The target was a bacterial protein of the TIGR04540 family, possibly a single domain of it. Its binding site combined helical surfaces with a short loop, and the binder was an antibody Fv with a heavy chain (HC) and a light chain (LC).

Target sequence: MNILKNPTTVKLLAAQLILACDAYISMKISEKQFKDLIFHYASYHGTKLFSHNGINPTVINRIGKKRLELVNIMLQGFQYKL

Starting design: VH: QVQLQESGPGLVKPSETLSLTCTVSGFSISGYHWHWVRQAPGKGLEWLGVIHVNFGTEYNTPFTSRLTISVDTSKNQFSLKLSSVTAADTAVYYCARIEDLTFAHWGQGTLVTVSS VL: EIVLTQSPDFQSVTPKEKVTITCRASQSVNSRLHWYQQKPDQSPKLLIKHATTLQSGIPSRFSGSGSGTDFTLTINSLEAEDAATYYCQQSGDLPLTFGQGTKLEIK

In silico complex, binder last:
Amino acid sequence: MNILKNPTTVKLLAAQLILACDAYISMKISEKQFKDLIFHYASYHGTKLFSHNGINPTVINRIGKKRLELVNIMLQGFQYKL
Amino acid sequence: QVQLQESGPGLVKPSETLSLTCTVSGFSISGYHWHWVRQAPGKGLEWLGVIHVNFGTEYNTPFTSRLTISVDTSKNQFSLKLSSVTAADTAVYYCARIEDLTFAHWGQGTLVTVSS
Amino acid sequence: EIVLTQSPDFQSVTPKEKVTITCRASQSVNSRLHWYQQKPDQSPKLLIKHATTLQSGIPSRFSGSGSGTDFTLTINSLEAEDAATYYCQQSGDLPLTFGQGTKLEIK
Repeated sequence: MNILKNPTTVKLLAAQLILACDAYISMKISEKQFKDLIFHYASYHGTKLFSHNGINPTVINRIGKKRLELVNIMLQGFQYKL
Repeated sequence: QVQLQESGPGLVKPSETLSLTCTVSGFSISGYHWHWVRQAPGKGLEWLGVIHVNFGTEYNTPFTSRLTISVDTSKNQFSLKLSSVTAADTAVYYCARIEDLTFAHWGQGTLVTVSS
Repeated sequence: EIVLTQSPDFQSVTPKEKVTITCRASQSVNSRLHWYQQKPDQSPKLLIKHATTLQSGIPSRFSGSGSGTDFTLTINSLEAEDAATYYCQQSGDLPLTFGQGTKLEIK
């Protein structure tokens, strides 16, 4: 599976989130692998993943509502740095 | 930690619908995969299908026309309905959770007998 | 669909002997092959995950090996409580499938 760990743009991050969600849904990656990747993006790519009021609207628009719900579930327990 | 418990009628008449519910404790069902597996008496394990709460279901090929897996997130439950049952559907039915691509968590199992 | 074929179907074994159970997949599952123990009237219990990794709480006399299509479960010194049916299961592709099972009895 070829998901970029360190995407350089918001657009590229959103594309990786689509790939990661779809791989998890089809059970190609485990829950742990998926959660670890989401936490990595939140930790090291937070300026791309988040805006001041939650998930970046550009990410939301690109990945869609159902994948957004999945990303939010995986982020449970992650502390946003304000 | 996570606990699963099957419930439902133990006896179902031929041609009717088998209906079971799995109650999940200690873990939220939203955003995860939930499975049904069965075992006919004296036989091996047979995977029936899976539901991902947000994205729908995948069924084993023999069951695509008869099997429905659904969820009730408010009760933290997922359910199985198998229509048009015959004696061949007599089995112990297990609900199960995948963790790290493995069935680490199983319900206790419930025997459903299909008999007139 | 990936078919898993176990061997043997049945084995009667003297305590303290080494037991080997094999599982062959009809196509490669890489390391996504798992082993379960099932005693009468009980749910299956995960023993080995990802071909070789012992599940927490499982005695060290159990081990797994293999990759691709050929896999082995080994019980190095059989105990009386190991009398059970053993299943392999693959998670390499949907539908998820189980081997037909291997029943072990104690002599």

On the target, helices supplied Tyr24, Ile25, Glu31, Lys66, Glu69, Leu70, Ile73 and Met74, while the loop supplied Met27, Lys28, Ile29 and Ser30. Binder residues are marked HC or LC and numbered sequentially along each chain. All structures and all shifts in binding were computed, and none was checked by experiment. Each mutant was made from and compared with the reference, the best design so far.

## Mutant 1: HC 97 and LC 32

With asparagine in place of HC Arg97 and glutamate in place of LC Arg32, the modelled interface deteriorated. HC Arg97 had formed a salt bridge with target Glu31, and LC Arg32 had hydrogen-bonded to the backbone of target Lys28. The mutant could not be placed reliably on the target, and the loss of either arginine may have been responsible.

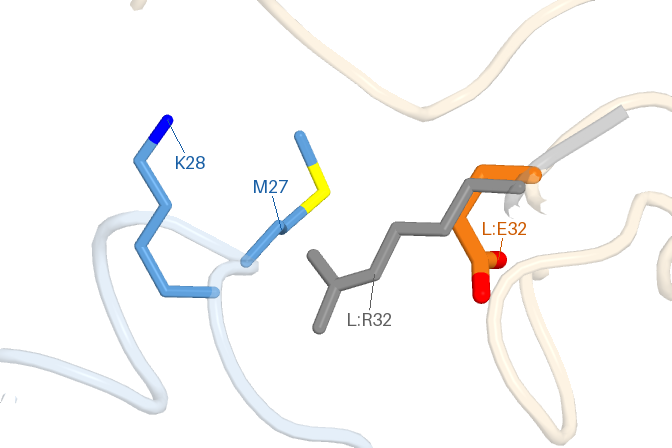
Glutamate (orange) in place of LC Arg32 (gray), with target Met27 and Lys28 (blue). Throughout, dashed lines are the polar contacts of just the one model drawn; only those that persist from model to model count as bonds in the text.

## Mutant 2: HC 33 and 50

Phenylalanine in place of HC His33, with leucine in place of HC Val50, was predicted to be deleterious. The histidine had hydrogen-bonded to the backbone of target Tyr24 and Ile25 and rested against Tyr24 and Met27, while the valine only grazed Met27. No dependable pose emerged. Phenylalanine lacks the ring nitrogens needed for those bonds, a plausible cause, although the larger leucine could also have contributed.

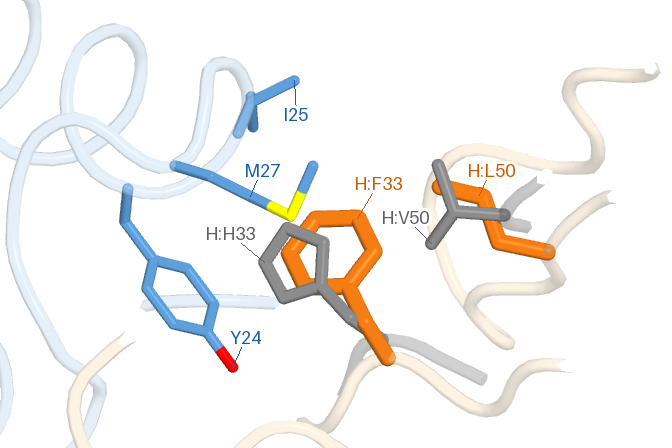
Phenylalanine in place of HC His33 and leucine in place of HC Val50, with target Tyr24, Ile25 and Met27.

## Mutant 3: HC 54

Aspartate in place of HC Asn54 made the antibody less likely to bind, by the model. The asparagine had hydrogen-bonded to target Glu69. Aspartate has nearly the same shape but trades a hydrogen-bond donor for a negative charge, so repulsion from Glu69 was a reasonable inference, though the mutant's pose was uncertain.

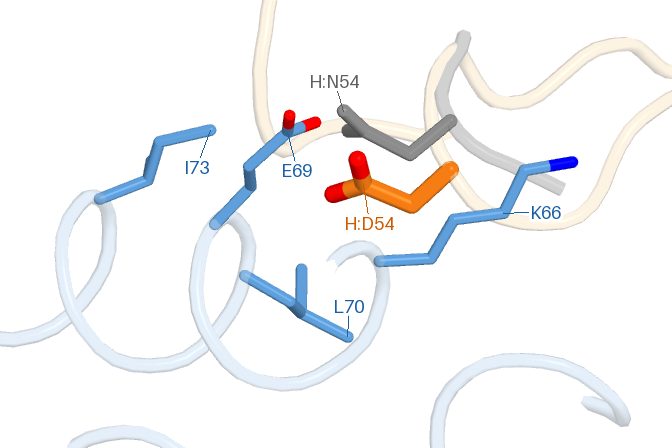
Aspartate in place of HC Asn54, overlaid on the reference pose, with target Lys66, Glu69, Leu70 and Ile73.

## Mutant 4: HC 54 and 97

Histidine went in place of HC Asn54 and tyrosine in place of HC Arg97, and the modelled interface deteriorated. The original residues had engaged target Glu69 and Glu31, respectively. Tyrosine cannot form a salt bridge, and histidine presents its donor differently from asparagine, but no trustworthy structure showed which mattered.

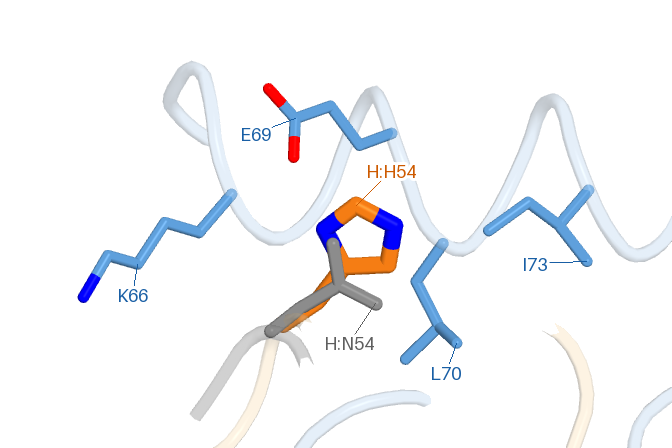
Histidine in place of HC Asn54, overlaid on the reference pose, with target Lys66, Glu69, Leu70 and Ile73.

## Mutant 5: HC 33 and 55

Tyrosine in place of HC His33 and tryptophan in place of HC Phe55 were together predicted to be deleterious. The histidine had bonded to the target backbone, and the phenylalanine had lain against target Ile25, Lys66, Arg67 and Leu70. The larger rings may have fitted poorly, but their contacts could not be established. The starting design remained the reference.

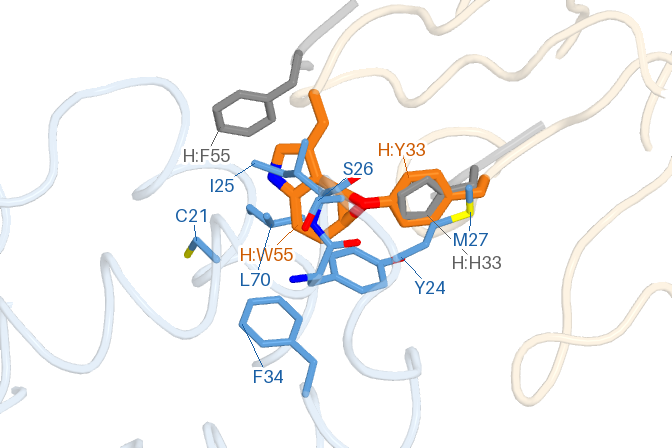
Tyrosine in place of HC His33 and tryptophan in place of HC Phe55, overlaid on the reference pose, with target residues including Tyr24, Ile25, Met27 and Leu70.

## Mutant 6: HC 32 and LC 93

With arginine in place of HC Tyr32 and asparagine in place of LC Asp93, the modelled interface improved greatly, and both changes were carried forward. The tyrosine had leaned on target Glu31, Ile73 and Met74. Arginine gave up the two hydrophobic contacts but stayed against Glu31 and formed a salt bridge with it. At LC 93, a salt bridge to target Lys28 became a hydrogen bond, and elsewhere HC Asn54 lost its bond to target Glu69.

Both changes made the binder more positive, which may have suited a site bearing Glu31 and Glu69. The new salt bridge was an attractive explanation, but neither change was tested alone.

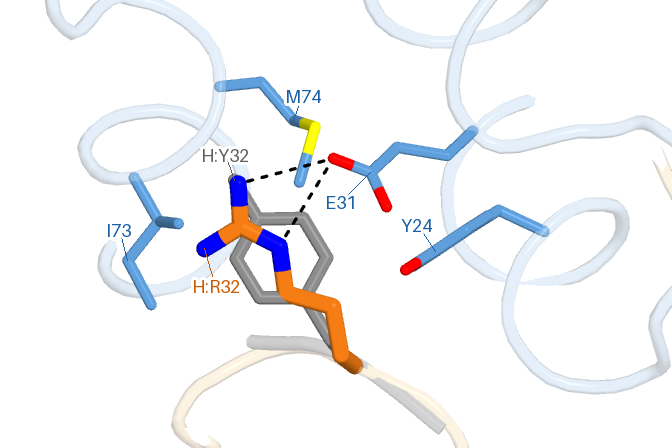
Arginine in place of HC Tyr32, with target Tyr24, Glu31, Ile73 and Met74.

## Mutant 7: HC 55

Aspartate in place of HC Phe55 was predicted to be strongly deleterious. The ring had covered target Ile25, Lys66, Arg67 and Leu70, whereas aspartate made no lasting contact, and the pose shifted. Despite its lysine and arginine, this patch apparently favored nonpolar packing, to which their long carbon chains can contribute, over a small opposite charge.

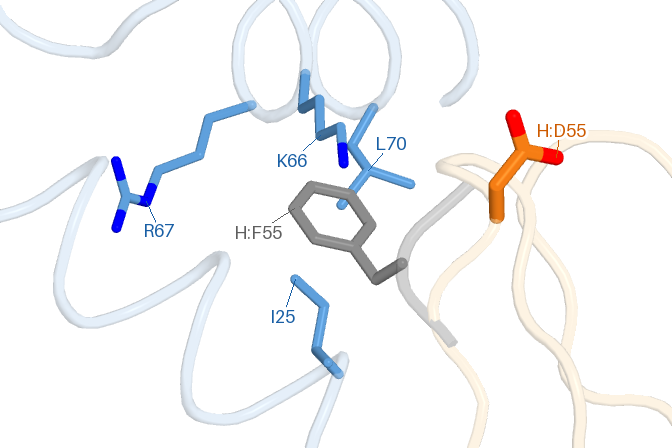
Aspartate in place of HC Phe55, with target Ile25, Lys66, Arg67 and Leu70.

## Mutant 8: HC 33 and 101

Valine in place of HC His33 and serine in place of HC Leu101 left the antibody much less likely to bind, by the model. The histidine had bonded to the target backbone and nestled against Tyr24, Ile25 and Met27, while the leucine had touched target Ser30. The smaller replacements probably could not maintain these contacts, and no reliable pose was found.

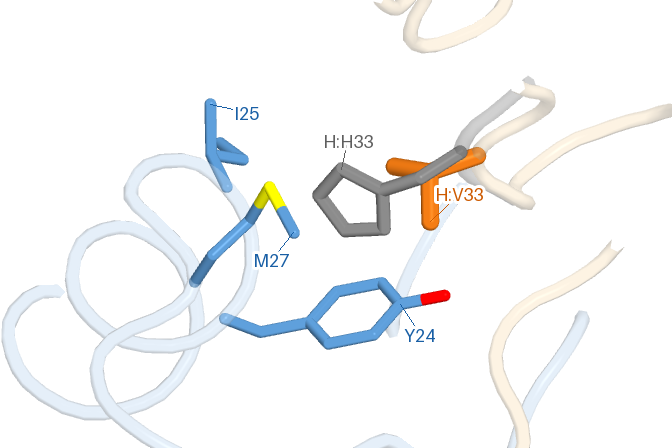
Valine in place of HC His33, with target Tyr24, Ile25 and Met27.

## Mutant 9: HC 32 and 101

With lysine in place of HC Arg32 and tyrosine in place of HC Leu101, the modelled interface deteriorated sharply. Lysine kept both the packing and the salt bridge with target Glu31. Where leucine had simply rested on target Ser30, tyrosine lay against Ile29 and Ser30 and hydrogen-bonded to Gln33 and the backbone of Lys28 and Ser30. These richer contacts did not explain the decline.

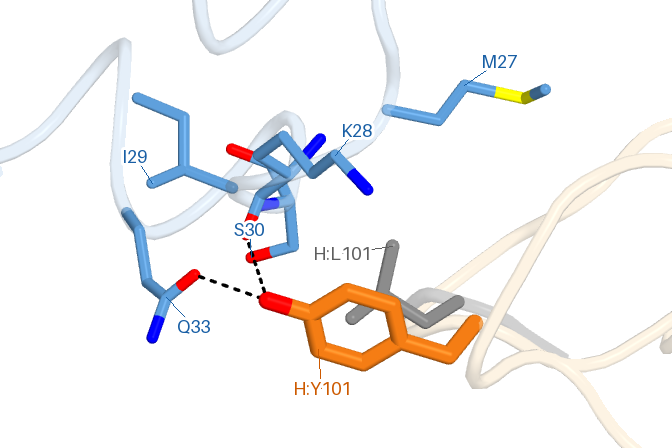
Tyrosine in place of HC Leu101, with target Lys28, Ile29, Ser30 and Gln33.

## Mutant 10: HC 32 and 97

Tyrosine in place of HC Arg32, combined with leucine in place of HC Arg97, was predicted to be highly deleterious. Both arginines had formed salt bridges with target Glu31. The complex could no longer be modelled with confidence, plausibly because that glutamate had lost its positive partners.

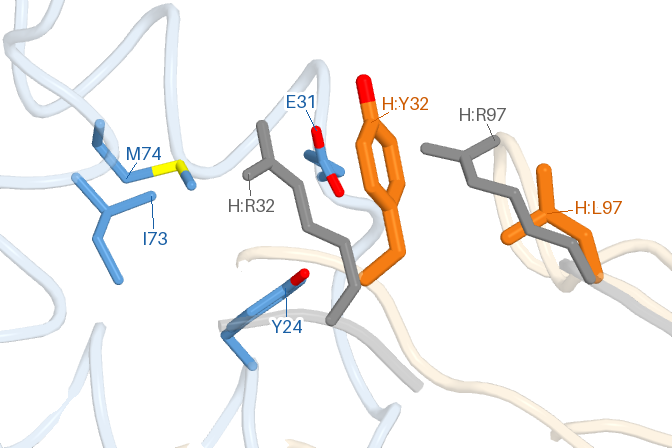
Tyrosine in place of HC Arg32 and leucine in place of HC Arg97, with target Tyr24, Glu31, Ile73 and Met74.

## Mutant 11: HC 35 and 101

Given isoleucine in place of HC His35 and tyrosine in place of HC Leu101, the antibody was less likely to bind, by the model. Isoleucine failed to keep the histidine's contact with target Met27. Tyrosine again met target Ile29 and Ser30, hydrogen-bonding to the Ser30 backbone and Gln33. HC Val50 now reached Met27, and HC Asn54 regained its bond to target Glu69. Losing the histidine may have outweighed these gains, or the tyrosine, shared with mutant 9, may have carried a hidden cost.

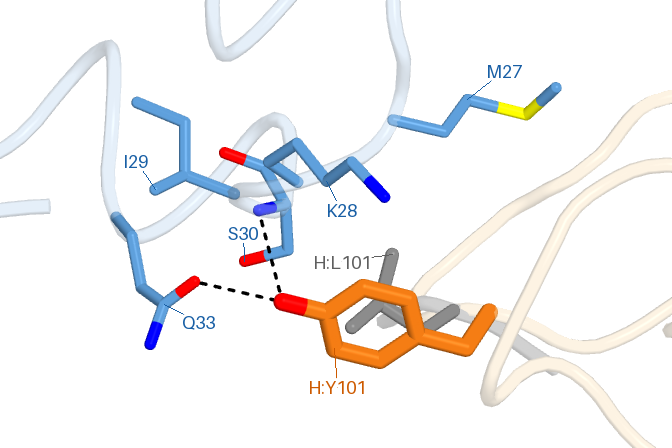
Tyrosine in place of HC Leu101, with target Met27, Ile29, Ser30 and Gln33.

## Mutant 12: HC 32 and 101

Tyrosine in place of HC Arg32 and threonine in place of HC Leu101 caused the modelled interface to deteriorate markedly. Tyrosine resumed its packing against target Glu31, Ile73 and Met74 at the expense of the salt bridge, and threonine scarcely reached target Ser30. HC Val50 gained contact with target Met27, but LC Arg32 lost its bond to the backbone of target Lys28. The result fitted a preference for arginine at HC 32 without isolating it.

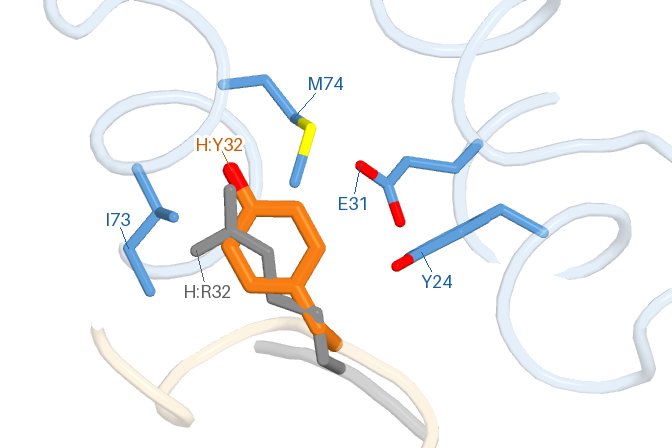
Tyrosine in place of HC Arg32, with target Tyr24, Glu31, Ile73 and Met74.

## Mutant 13: HC 52

Leucine in place of HC His52 was predicted to be beneficial, and this mutant became the reference. Histidine had contacted target Ile25 and Leu70, whereas leucine touched only Ile25. Nearby, HC Asn54 gained a backbone hydrogen bond to target Lys66, and HC Phe55 lost contact with target Arg67. A fully nonpolar side chain may have matched Ile25 better, or allowed the binder loop to settle more favorably.

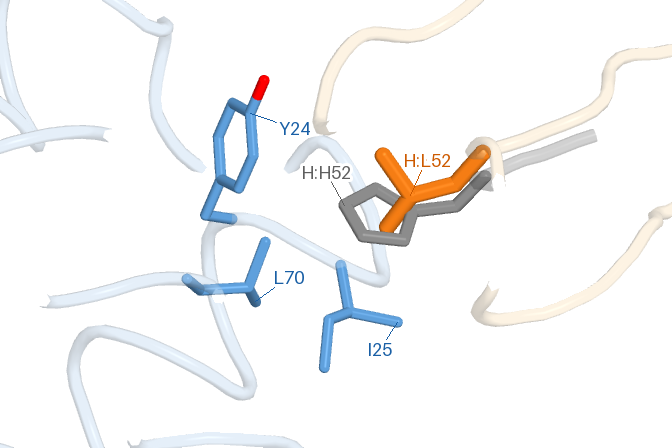
Leucine in place of HC His52, with target Tyr24, Ile25 and Leu70.

## Mutant 14: HC 98 and LC 94

Phenylalanine in place of HC Ile98 and serine in place of LC Leu94 made the antibody more likely to bind, by the model, and both were kept. Phenylalanine, like isoleucine, sat against target Met27. The leucine had only brushed target Ser26 and Met27, and serine remained at the edge of Met27. HC Val50 gained contact with Met27, while LC Asn93 lost its bond to target Lys28. Aromatic rings often pair well with methionine, but the benefit could not be assigned to either change.

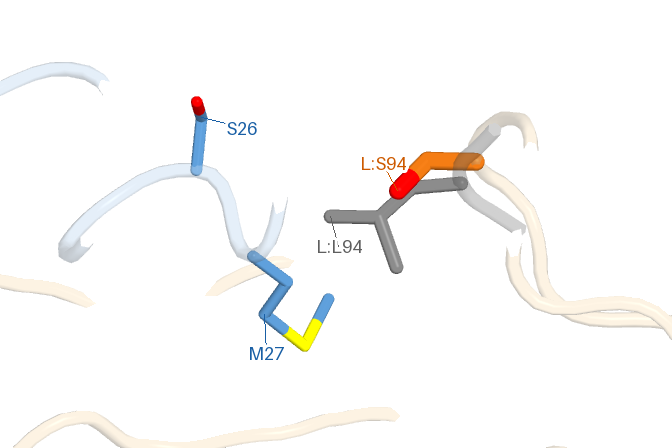
Serine in place of LC Leu94, with target Ser26 and Met27.

## Mutant 15: HC 31

Aspartate in place of HC Gly31 was predicted to be strongly deleterious. The backbone hydrogen bond to target Tyr24 survived, and the new side chain touched target Ile73, but its carboxylate lay close to target Glu69. HC Phe55 also exchanged contact with Glu69 for contact with target Ile25. Charge repulsion was the likeliest cause, echoing mutant 3.

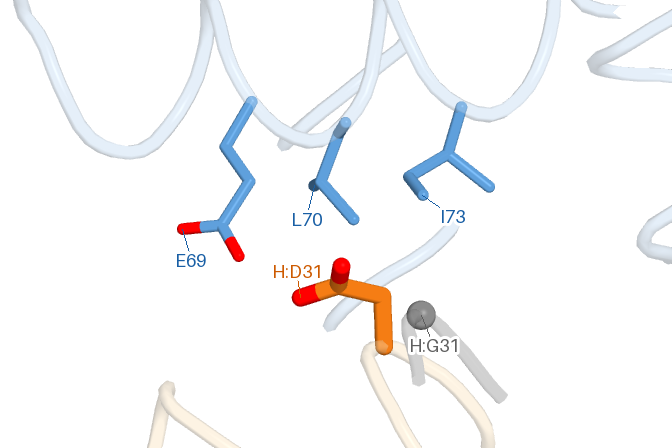
Aspartate in place of HC Gly31, with target Glu69, Leu70 and Ile73.

## The final design and its lessons

Mutant 14 was the best design, with a confidently modelled interface, and was predicted to be far more likely to bind than the start. Its accumulated changes were HC Arg32, Leu52 and Phe98, and LC Asn93 and Ser94.

Final design: VH: QVQLQESGPGLVKPSETLSLTCTVSGFSISGRHWHWVRQAPGKGLEWLGVILVNFGTEYNTPFTSRLTISVDTSKNQFSLKLSSVTAADTAVYYCARFEDLTFAHWGQGTLVTVSS VL: EIVLTQSPDFQSVTPKEKVTITCRASQSVNSRLHWYQQKPDQSPKLLIKHATTLQSGIPSRFSGSGSGTDFTLTINSLEAEDAATYYCQQSGNSPLTFGQGTKLEIK

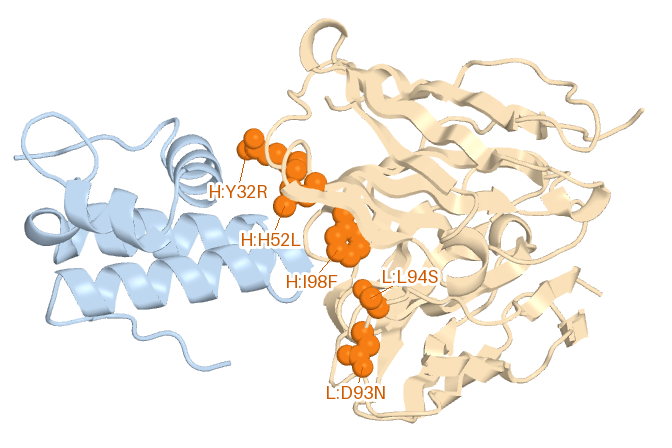
The final complex, with the target pale blue, the binder pale orange and side chains that differ from the start as orange spheres.

The predictions favored arginines at HC 32 and 97 facing target Glu31, and histidine at HC 33 bonding to the backbone of target Tyr24 and Ile25. They also favored nonpolar side chains against the helices, with HC Leu52 on target Ile25 and HC Phe55 on target Lys66, Glu69 and Leu70. In the preferred design, HC His35, Val50 and Phe98 surrounded target Met27, HC Leu101 covered target Ile29 and Ser30, and LC Arg32 and the backbone of LC Gly92 hydrogen-bonded to target Lys28.

Single changes argued most directly against aspartate, whether at HC 31 or 54 near target Glu69 or in place of the HC Phe55 ring. Paired changes suggested, less directly, that the predictions disfavored replacing HC Arg32, His33, Arg97 or Leu101, even when a replacement added hydrogen bonds.